# Binder design review: a Verrucomicrobium cyclic nucleotide-binding protein

The target is a cyclic nucleotide-binding domain-containing protein from Verrucomicrobium sp. GAS474.

Target sequence: MKDAPFQPDQEATMVATLRQVSFFSHLEDRHIVEIFKMSRLRQFERGEVVIPEGVYDSFVYILLTGEVEVRKNGASISRLHTTGDIFGELAIINYEPRSASVVAMTLTSCLAIDAAFLDTLLPHDRDTIYAVVYKLFAEIVANRLRATSNELAAVREENFELRLKLAKYQR

Starting minibinder: DEDEEKEEEKRRLFDEFISLANQAQDSDDNEEEKEEYIEAALDIAVAIKDIDSSPESNPQIAIILAVALRAQ

Computed backbone of the complex, before any changes:
Amino acid sequence: MKDAPFQPDQEATMVATLRQVSFFSHLEDRHIVEIFKMSRLRQFERGEVVIPEGVYDSFVYILLTGEVEVRKNGASISRLHTTGDIFGELAIINYEPRSASVVAMTLTSCLAIDAAFLDTLLPHDRDTIYAVVYKLFAEIVANRLRATSNELAAVREENFELRLKLAKYQR
Amino acid sequence: DEDEEKEEEKRRLFDEFISLANQAQDSDDNEEEKEEYIEAALDIAVAIKDIDSSPESNPQIAIILAVALRAQ
């Protein structure tokens, strides 16, 4: 016996479950369904490149397990290790090549969402989704800036203390 | 430590779940094989949920349950 079509109560349960995830939490039901249909679970080995710098693609990633590092010109910019963290979001905002690479630091699993679905929507629906997603991405960027600023302050303090220690021994 | 053992078991189960879910997604032209992968993935999703009984269910649990529901 072949499977029956998707049951309506299973769809409603799927949508309610997905609303617990920040990316989906404020989207309309029909948009959650369509976006999730375009998504795929991806797994990356330690050291595997998730997003190559300088490449065009349309995927946004939600971290499920593991840890990734954002790199630009080989230098570590930030690390993401919290389930639900979103990366690759700039592909939705502009159609520029990726400004940084993302590398798996451990065995890492992600939900990969193909943002190409936006090209299939009417302008009104697309603008509605953008408003929700842009607010979420602004919060993500602000949090990353705060973390980077705190790290910079700590490094500057350590550098100052090392310079004082070195000056004591050079006399 | 009991919490560290639970997290290791959850990680192992999650890795197996992802493998089975992707195999089900890739088995478009073999419905019987696809259904076997889905059933195995659902068993693992339940096992992961049983380990993480916290009322503060995280996005990880929500997404694996949604994937399992989509596959049915």
């Amino acid at each position: 016996m072949k499977d029956a079509p998707f049951q309506p109560d299973q769809e409603a349960t799927m949508v309610a479950t997905l609303r617990q995830v920040s990316f989906f939490s404020h989207l309309e039901d029909r948009h959650i369904v369509e976006i999730f249909k375009m998504s795929r679970l991806r797994q990356f080995e330690r050291g595997e490149v998730v997003i190559p710098e300088g490449v065009y693609d349309s995927f946004v990633y939600i971290l499920l397990t593991g840890e990734v590092e954002v790199r630009k010109n080989g230098a570590s910019i930030s690390r993401l290790h919290t389930t639900g963290d979103i990366f690759g979001e700039l592909a939705i905002i502009n159609y520029e090549p990726r400004s940084a690479s993302v590398v798996a630091m451990t065995l890492t699993s992600c939900l990969a969402i193909d943002a190409a679905f936006l090209d299939t929507l009417l302008p009104h629906d697309r603008d509605t989704i953008y408003a929700v997603v842009y607010k979420l991405f602004a919060e993500i960027v602000a949090n990353r800036l705060r973390a980077t600023s705190n790290e910079l302050a700590a490094v500057r303090e350590e550098n100052f203390e090392l310079r004082l220690k070195l000056a004591k021994y050079q006399r | 430590d009991e919490d560290e053992e639970k997290e290791e078991e959850k990680r192992r189960l999650f890795d197996e779940f992802i493998s089975l879910a992707n195999q089900a997604q890739d088995s478009d032209d073999n419905e019987e094989e696809k259904e076997e992968y889905i059933e195995a993935a659902l068993d693992i999703a339940v096992a992961i949920k049983d380990i993480d009984s916290s009322p503060e269910s995280n996005p990880q649990i929500a997404i694996i349950l949604a994937v399992a529901l989509r596959a049915q």

Every structure and effect reported here is a computed prediction rather than a measurement.

## Helix 1 and the target's strands

The first candidate, I18V+E35Q, is predicted to be favorable for binding. In binder helix 1, the smaller V18 keeps isoleucine's packing against target L41 and Q43 and adds target S109. Binder position 35, in helix 2, gives up a glancing contact with target M1, and binder D15 loses its hydrogen bond to target Q43. Valine may fit the strands better, though neither replacement is tested alone. Both are carried forward.

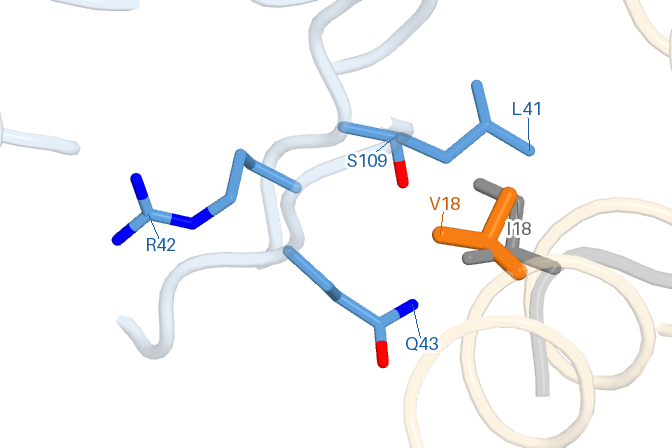
I18V is shown with target L41, Q43 and S109, with the old side chain gray, the new one orange and target residues blue. Throughout, dashed lines are the polar contacts of just the one model drawn; the text goes by what most predictions agree on, which may be fewer bonds.

## Helix 3 and the loop that follows

The likely effect of S57G+A66R is that binding gets much weaker. In the running best, the backbone of binder S57 hydrogen-bonds to target Q20, and binder A66 rests against target L18 and F36. The candidate cannot be placed reliably. Glycine may loosen helix 3, and arginine may bring charge into a hydrophobic patch.

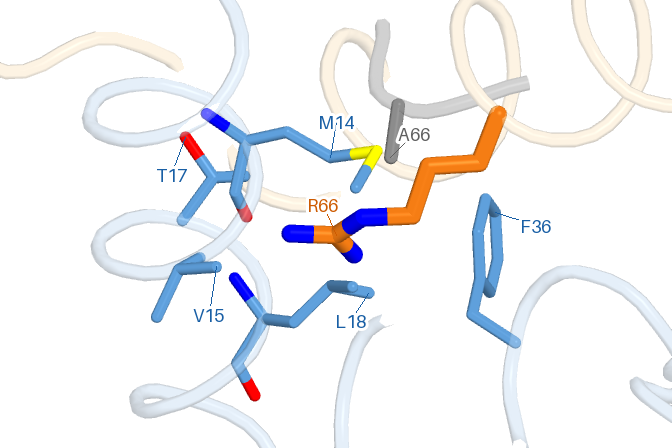
A66R is overlaid on the earlier design's pose, beside target M14, L18 and F36.

Predicted binding strength for P59T+M67's pairing, reached by P59T+V67M, is far higher than for the running best. Binder T59 keeps proline's contact with target T83 and adds target V21, while M67 lies against target F36 and L41, as valine does. Binder E56 also gains packing against target T83. Flexible methionine may fill the hydrophobic surface better, but the credit cannot be divided. Both replacements stay.

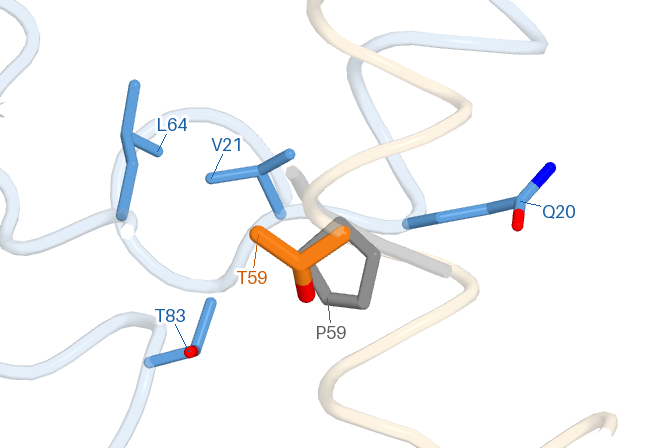
P59T is shown with target Q20, V21, L64 and T83.

With E56D+R70Y, modelled binding suffers badly, and no dependable pose emerges. In the running best, E56 meets target T83, while R70, in the binder's terminal loop, lies against target F6 and F36 and hydrogen-bonds to the backbone of target F36 and S39. Tyrosine probably cannot reproduce those bonds, and the shorter aspartate may add to the loss.

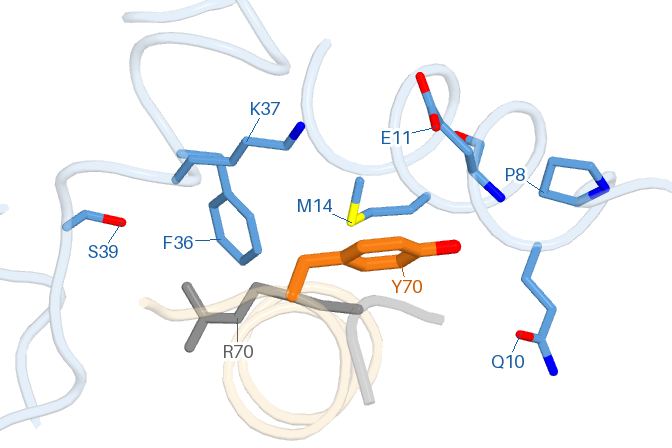
R70Y is shown with target F36, K37 and S39.

E56T+A66Y is predicted to be strongly unfavorable for binding. It alters the binder residues facing target T83 and the target's L18 and F36 patch, and the resulting pose is too uncertain to interpret. A rigid tyrosine ring may not fit beside F36, or threonine may fall short of T83.

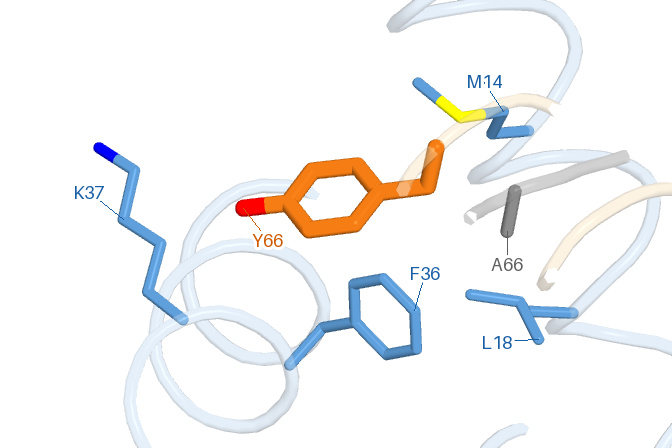
A66Y is shown with target M14, L18 and F36.

The expected effect of K34R+E56Q is weaker binding. Binder position 34, in helix 2, has no lasting target contact with either side chain, while Q56 loses glutamate's contact with target T83. The binder shifts: its Q25 gains contacts with target R40 and L41, but its F14, V18 and T59 leave target L64, L41 and V21, respectively. Glutamate at 56 may help set the pose.

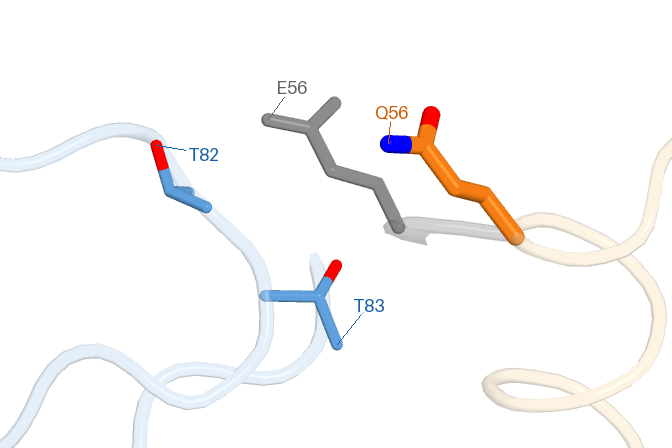
E56Q is shown with target T82 and T83.

## The target's L107 loop and F36 patch

Computed binding strength for D15I+F17Q is higher than for the running best. In helix 1, D15 only grazes the target, whereas I15 settles against target Q43, L107 and T108. Binder Q17 gives up phenylalanine's contact with target L41. The pose shifts, bringing binder R11 and R12 onto target T106 and L107 and letting E56 hydrogen-bond to the target's T83 backbone. The new nonpolar packing plausibly outweighs the contacts lost, and both replacements are kept.

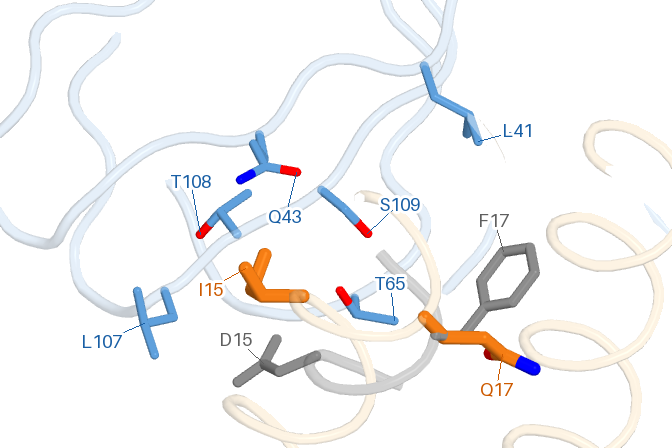
D15I+F17Q is shown with target L41, Q43, L107 and T108.

With R11K+A66V, predicted binding suffers greatly. Binder K11 loses arginine's contact with target T106, and binder A71 leaves target P5, although V66 keeps target F36 and adds M14. The lost contacts could be responsible, as could valine's branching next to the backbone, which suits helices poorly.

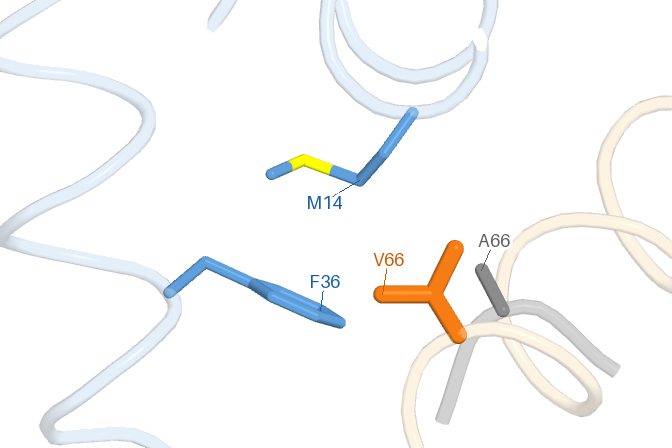
A66V is shown with target M14 and F36.

N22L+R70K is predicted to be about neutral for binding and is not kept. In helix 1, L22 sits against target L41 and Q43, where asparagine only brushes L41. Binder K70 preserves the hydrogen bonds to the backbone of target F36, K37 and S39, suggesting that another long, positive donor can serve here. Binder R11, R12 and I15 lose packing, which may offset the gains.

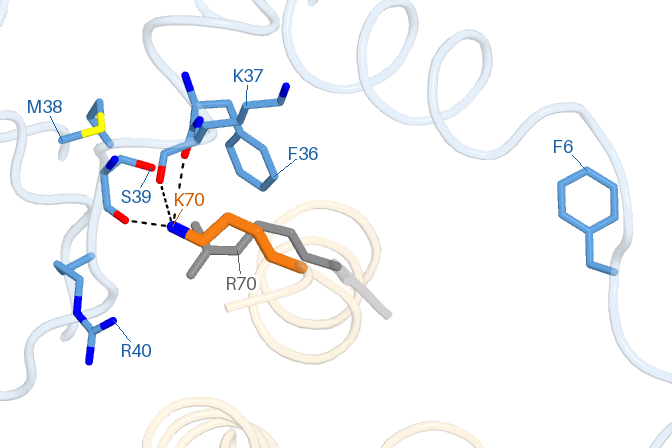
R70K is shown with target F36, K37 and S39.

The likely effect of D3E+A66L is that binding gets neither stronger nor weaker, so the running best stands. Binder position 3 makes no steady contact either way. L66 keeps target F36 and adds M14 and T17, while binder Q60, A62 and R70 each lose some packing. Leucine's acceptance suggests that size alone does not explain the earlier results involving position 66.

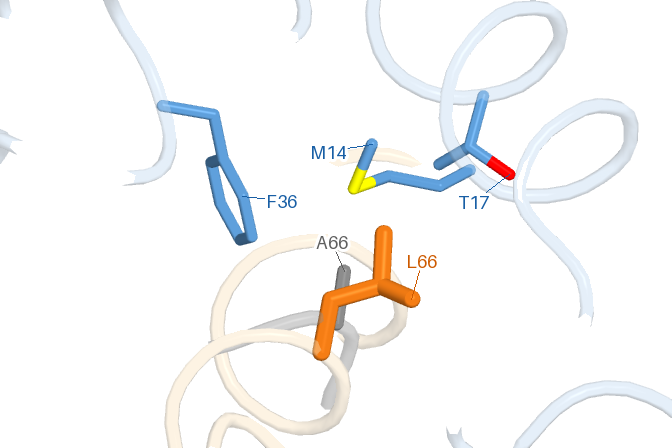
A66L is shown with target M14, T17 and F36.

Modelled binding strength for R11Q+T59Q is lower than for the running best. Binder Q11 trades packing against target T106 for a hydrogen bond to the target's G66 backbone. Binder T59 hydrogen-bonds to target Q20 in the running best, but Q59 only skims that area. The short threonine may position its polar group better.

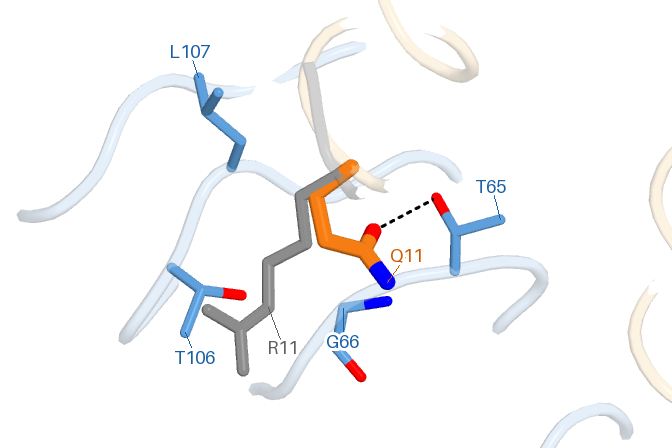
R11Q is shown with target G66, T106 and L107.

## The surfaces around target Q43 and T17

With F14T+V18F, computed binding suffers severely. In the running best, binder F14 covers target T65, and V18 fits against target L41 and Q43. The candidate has no trustworthy pose. Threonine may leave a gap at 14, while phenylalanine may crowd a site that accepts isoleucine or valine.

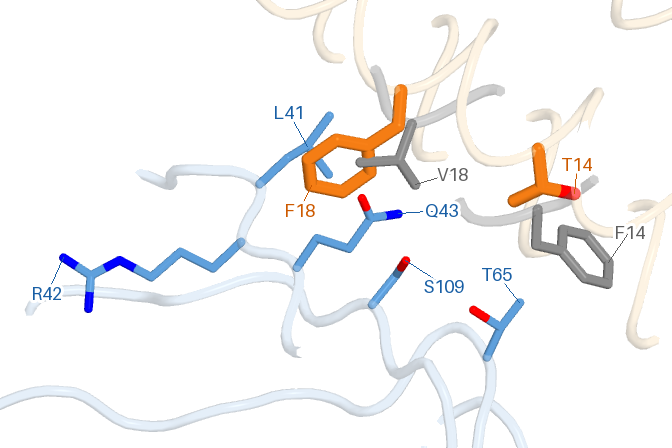
F14T+V18F is shown with target L41, Q43 and T65.

N22R+A62I is predicted to be highly unfavorable for binding, and its placement is uncertain. Beforehand, binder N22 lightly touches target L41, and A62, in helix 3, sits against target T17. Isoleucine may be too bulky for that close approach, or arginine may be a poor neighbor for L41.

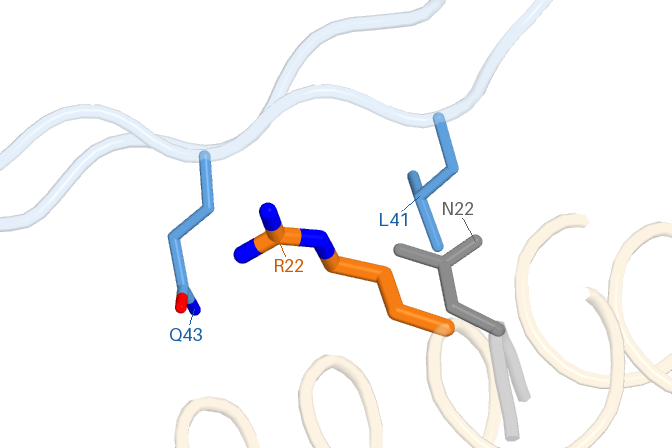
N22R is shown with target L41 and Q43.

R12T+S19Q is expected to leave binding about unchanged and is not adopted. The shorter T12 retains only a faint contact with target L107. The longer Q19 reaches target Q43, but binder V18 loses its own contact there. These changes along helix 1 may roughly cancel.

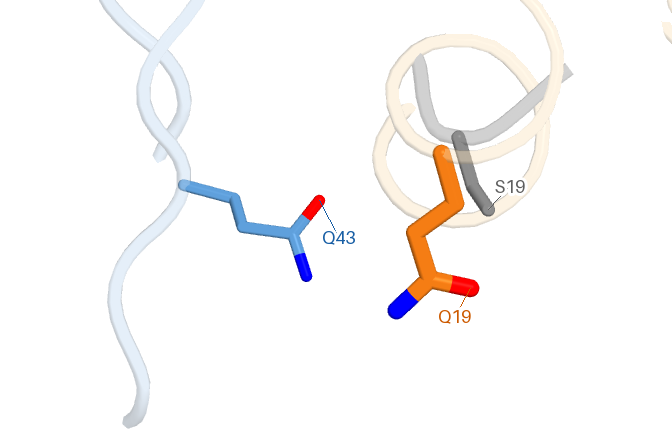
S19Q is shown with target Q43.

Predicted binding strength for F14W+S19L is far lower than for the running best. It replaces the binder's ring against target T65 and a serine at the edge of target Q43. Either larger side chain might crowd helix 1, but without a reliable pose the contacts cannot settle the cause.

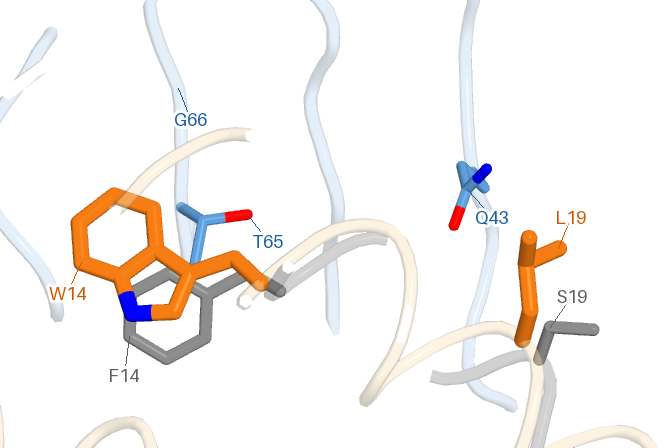
F14W+S19L is shown with target Q43, T65 and G66.

With I15N+A62L, modelled binding suffers heavily. Binder N15 still touches target L107 and hydrogen-bonds through its backbone to target Q43, but lacks isoleucine's packing against Q43 and T108. L62 reaches only target T17, as alanine does, and binder R12 and A71 leave target L107 and P5. Lost hydrophobic packing at 15 and added bulk at 62 are both plausible causes.

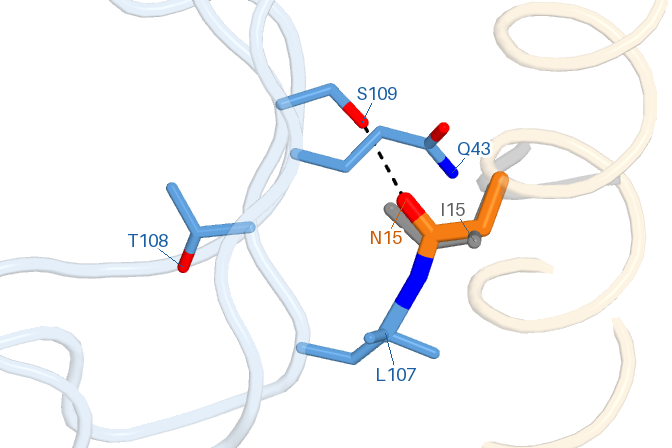
I15N is shown with target Q43, L107 and T108.

## The whole interface

The best design overall carries D15I+F17Q+I18V+E35Q+P59T+V67M. It is predicted to bind far better than the starting design, and its interface is modelled with confidence.

Final sequence: DEDEEKEEEKRRLFIEQVSLANQAQDSDDNEEEKQEYIEAALDIAVAIKDIDSSPESNTQIAIILAMALRAQ

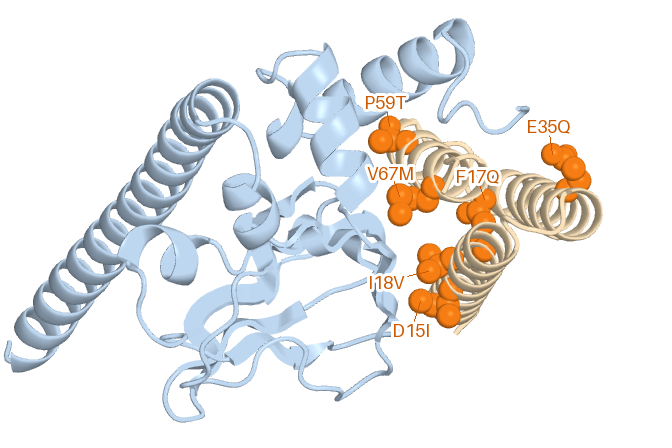
The final complex has the target in pale blue and the binder in pale orange, with side chains that differ from the start as orange spheres.

Because replacements come in pairs, the preferences at single positions are inferences. On binder helix 1, the predictions favor phenylalanine at 14 against target T65, a hydrophobic isoleucine at 15 against target Q43, L107 and T108, and a compact valine at 18 against target L41 and Q43. Arginine at 11, beside target T106, appears worth keeping.

On helix 3, they favor polar residues at the start: E56, T59 and Q60 hydrogen-bond to target T83, Q20 and the L64 backbone, respectively. A nonpolar face follows, with A62 on target T17, I63 on target L18 and L64, alanine or leucine at 66 on target F36, and M67 across target F36, R40, L41 and L111. At loop position 70, arginine or lysine can donate hydrogen bonds to the target backbone.

The predictions argue against replacing binder F14 or E56, enlarging A62, making position 15 polar, placing arginine, tyrosine or valine at 66, or putting an aromatic ring at 18 or 70.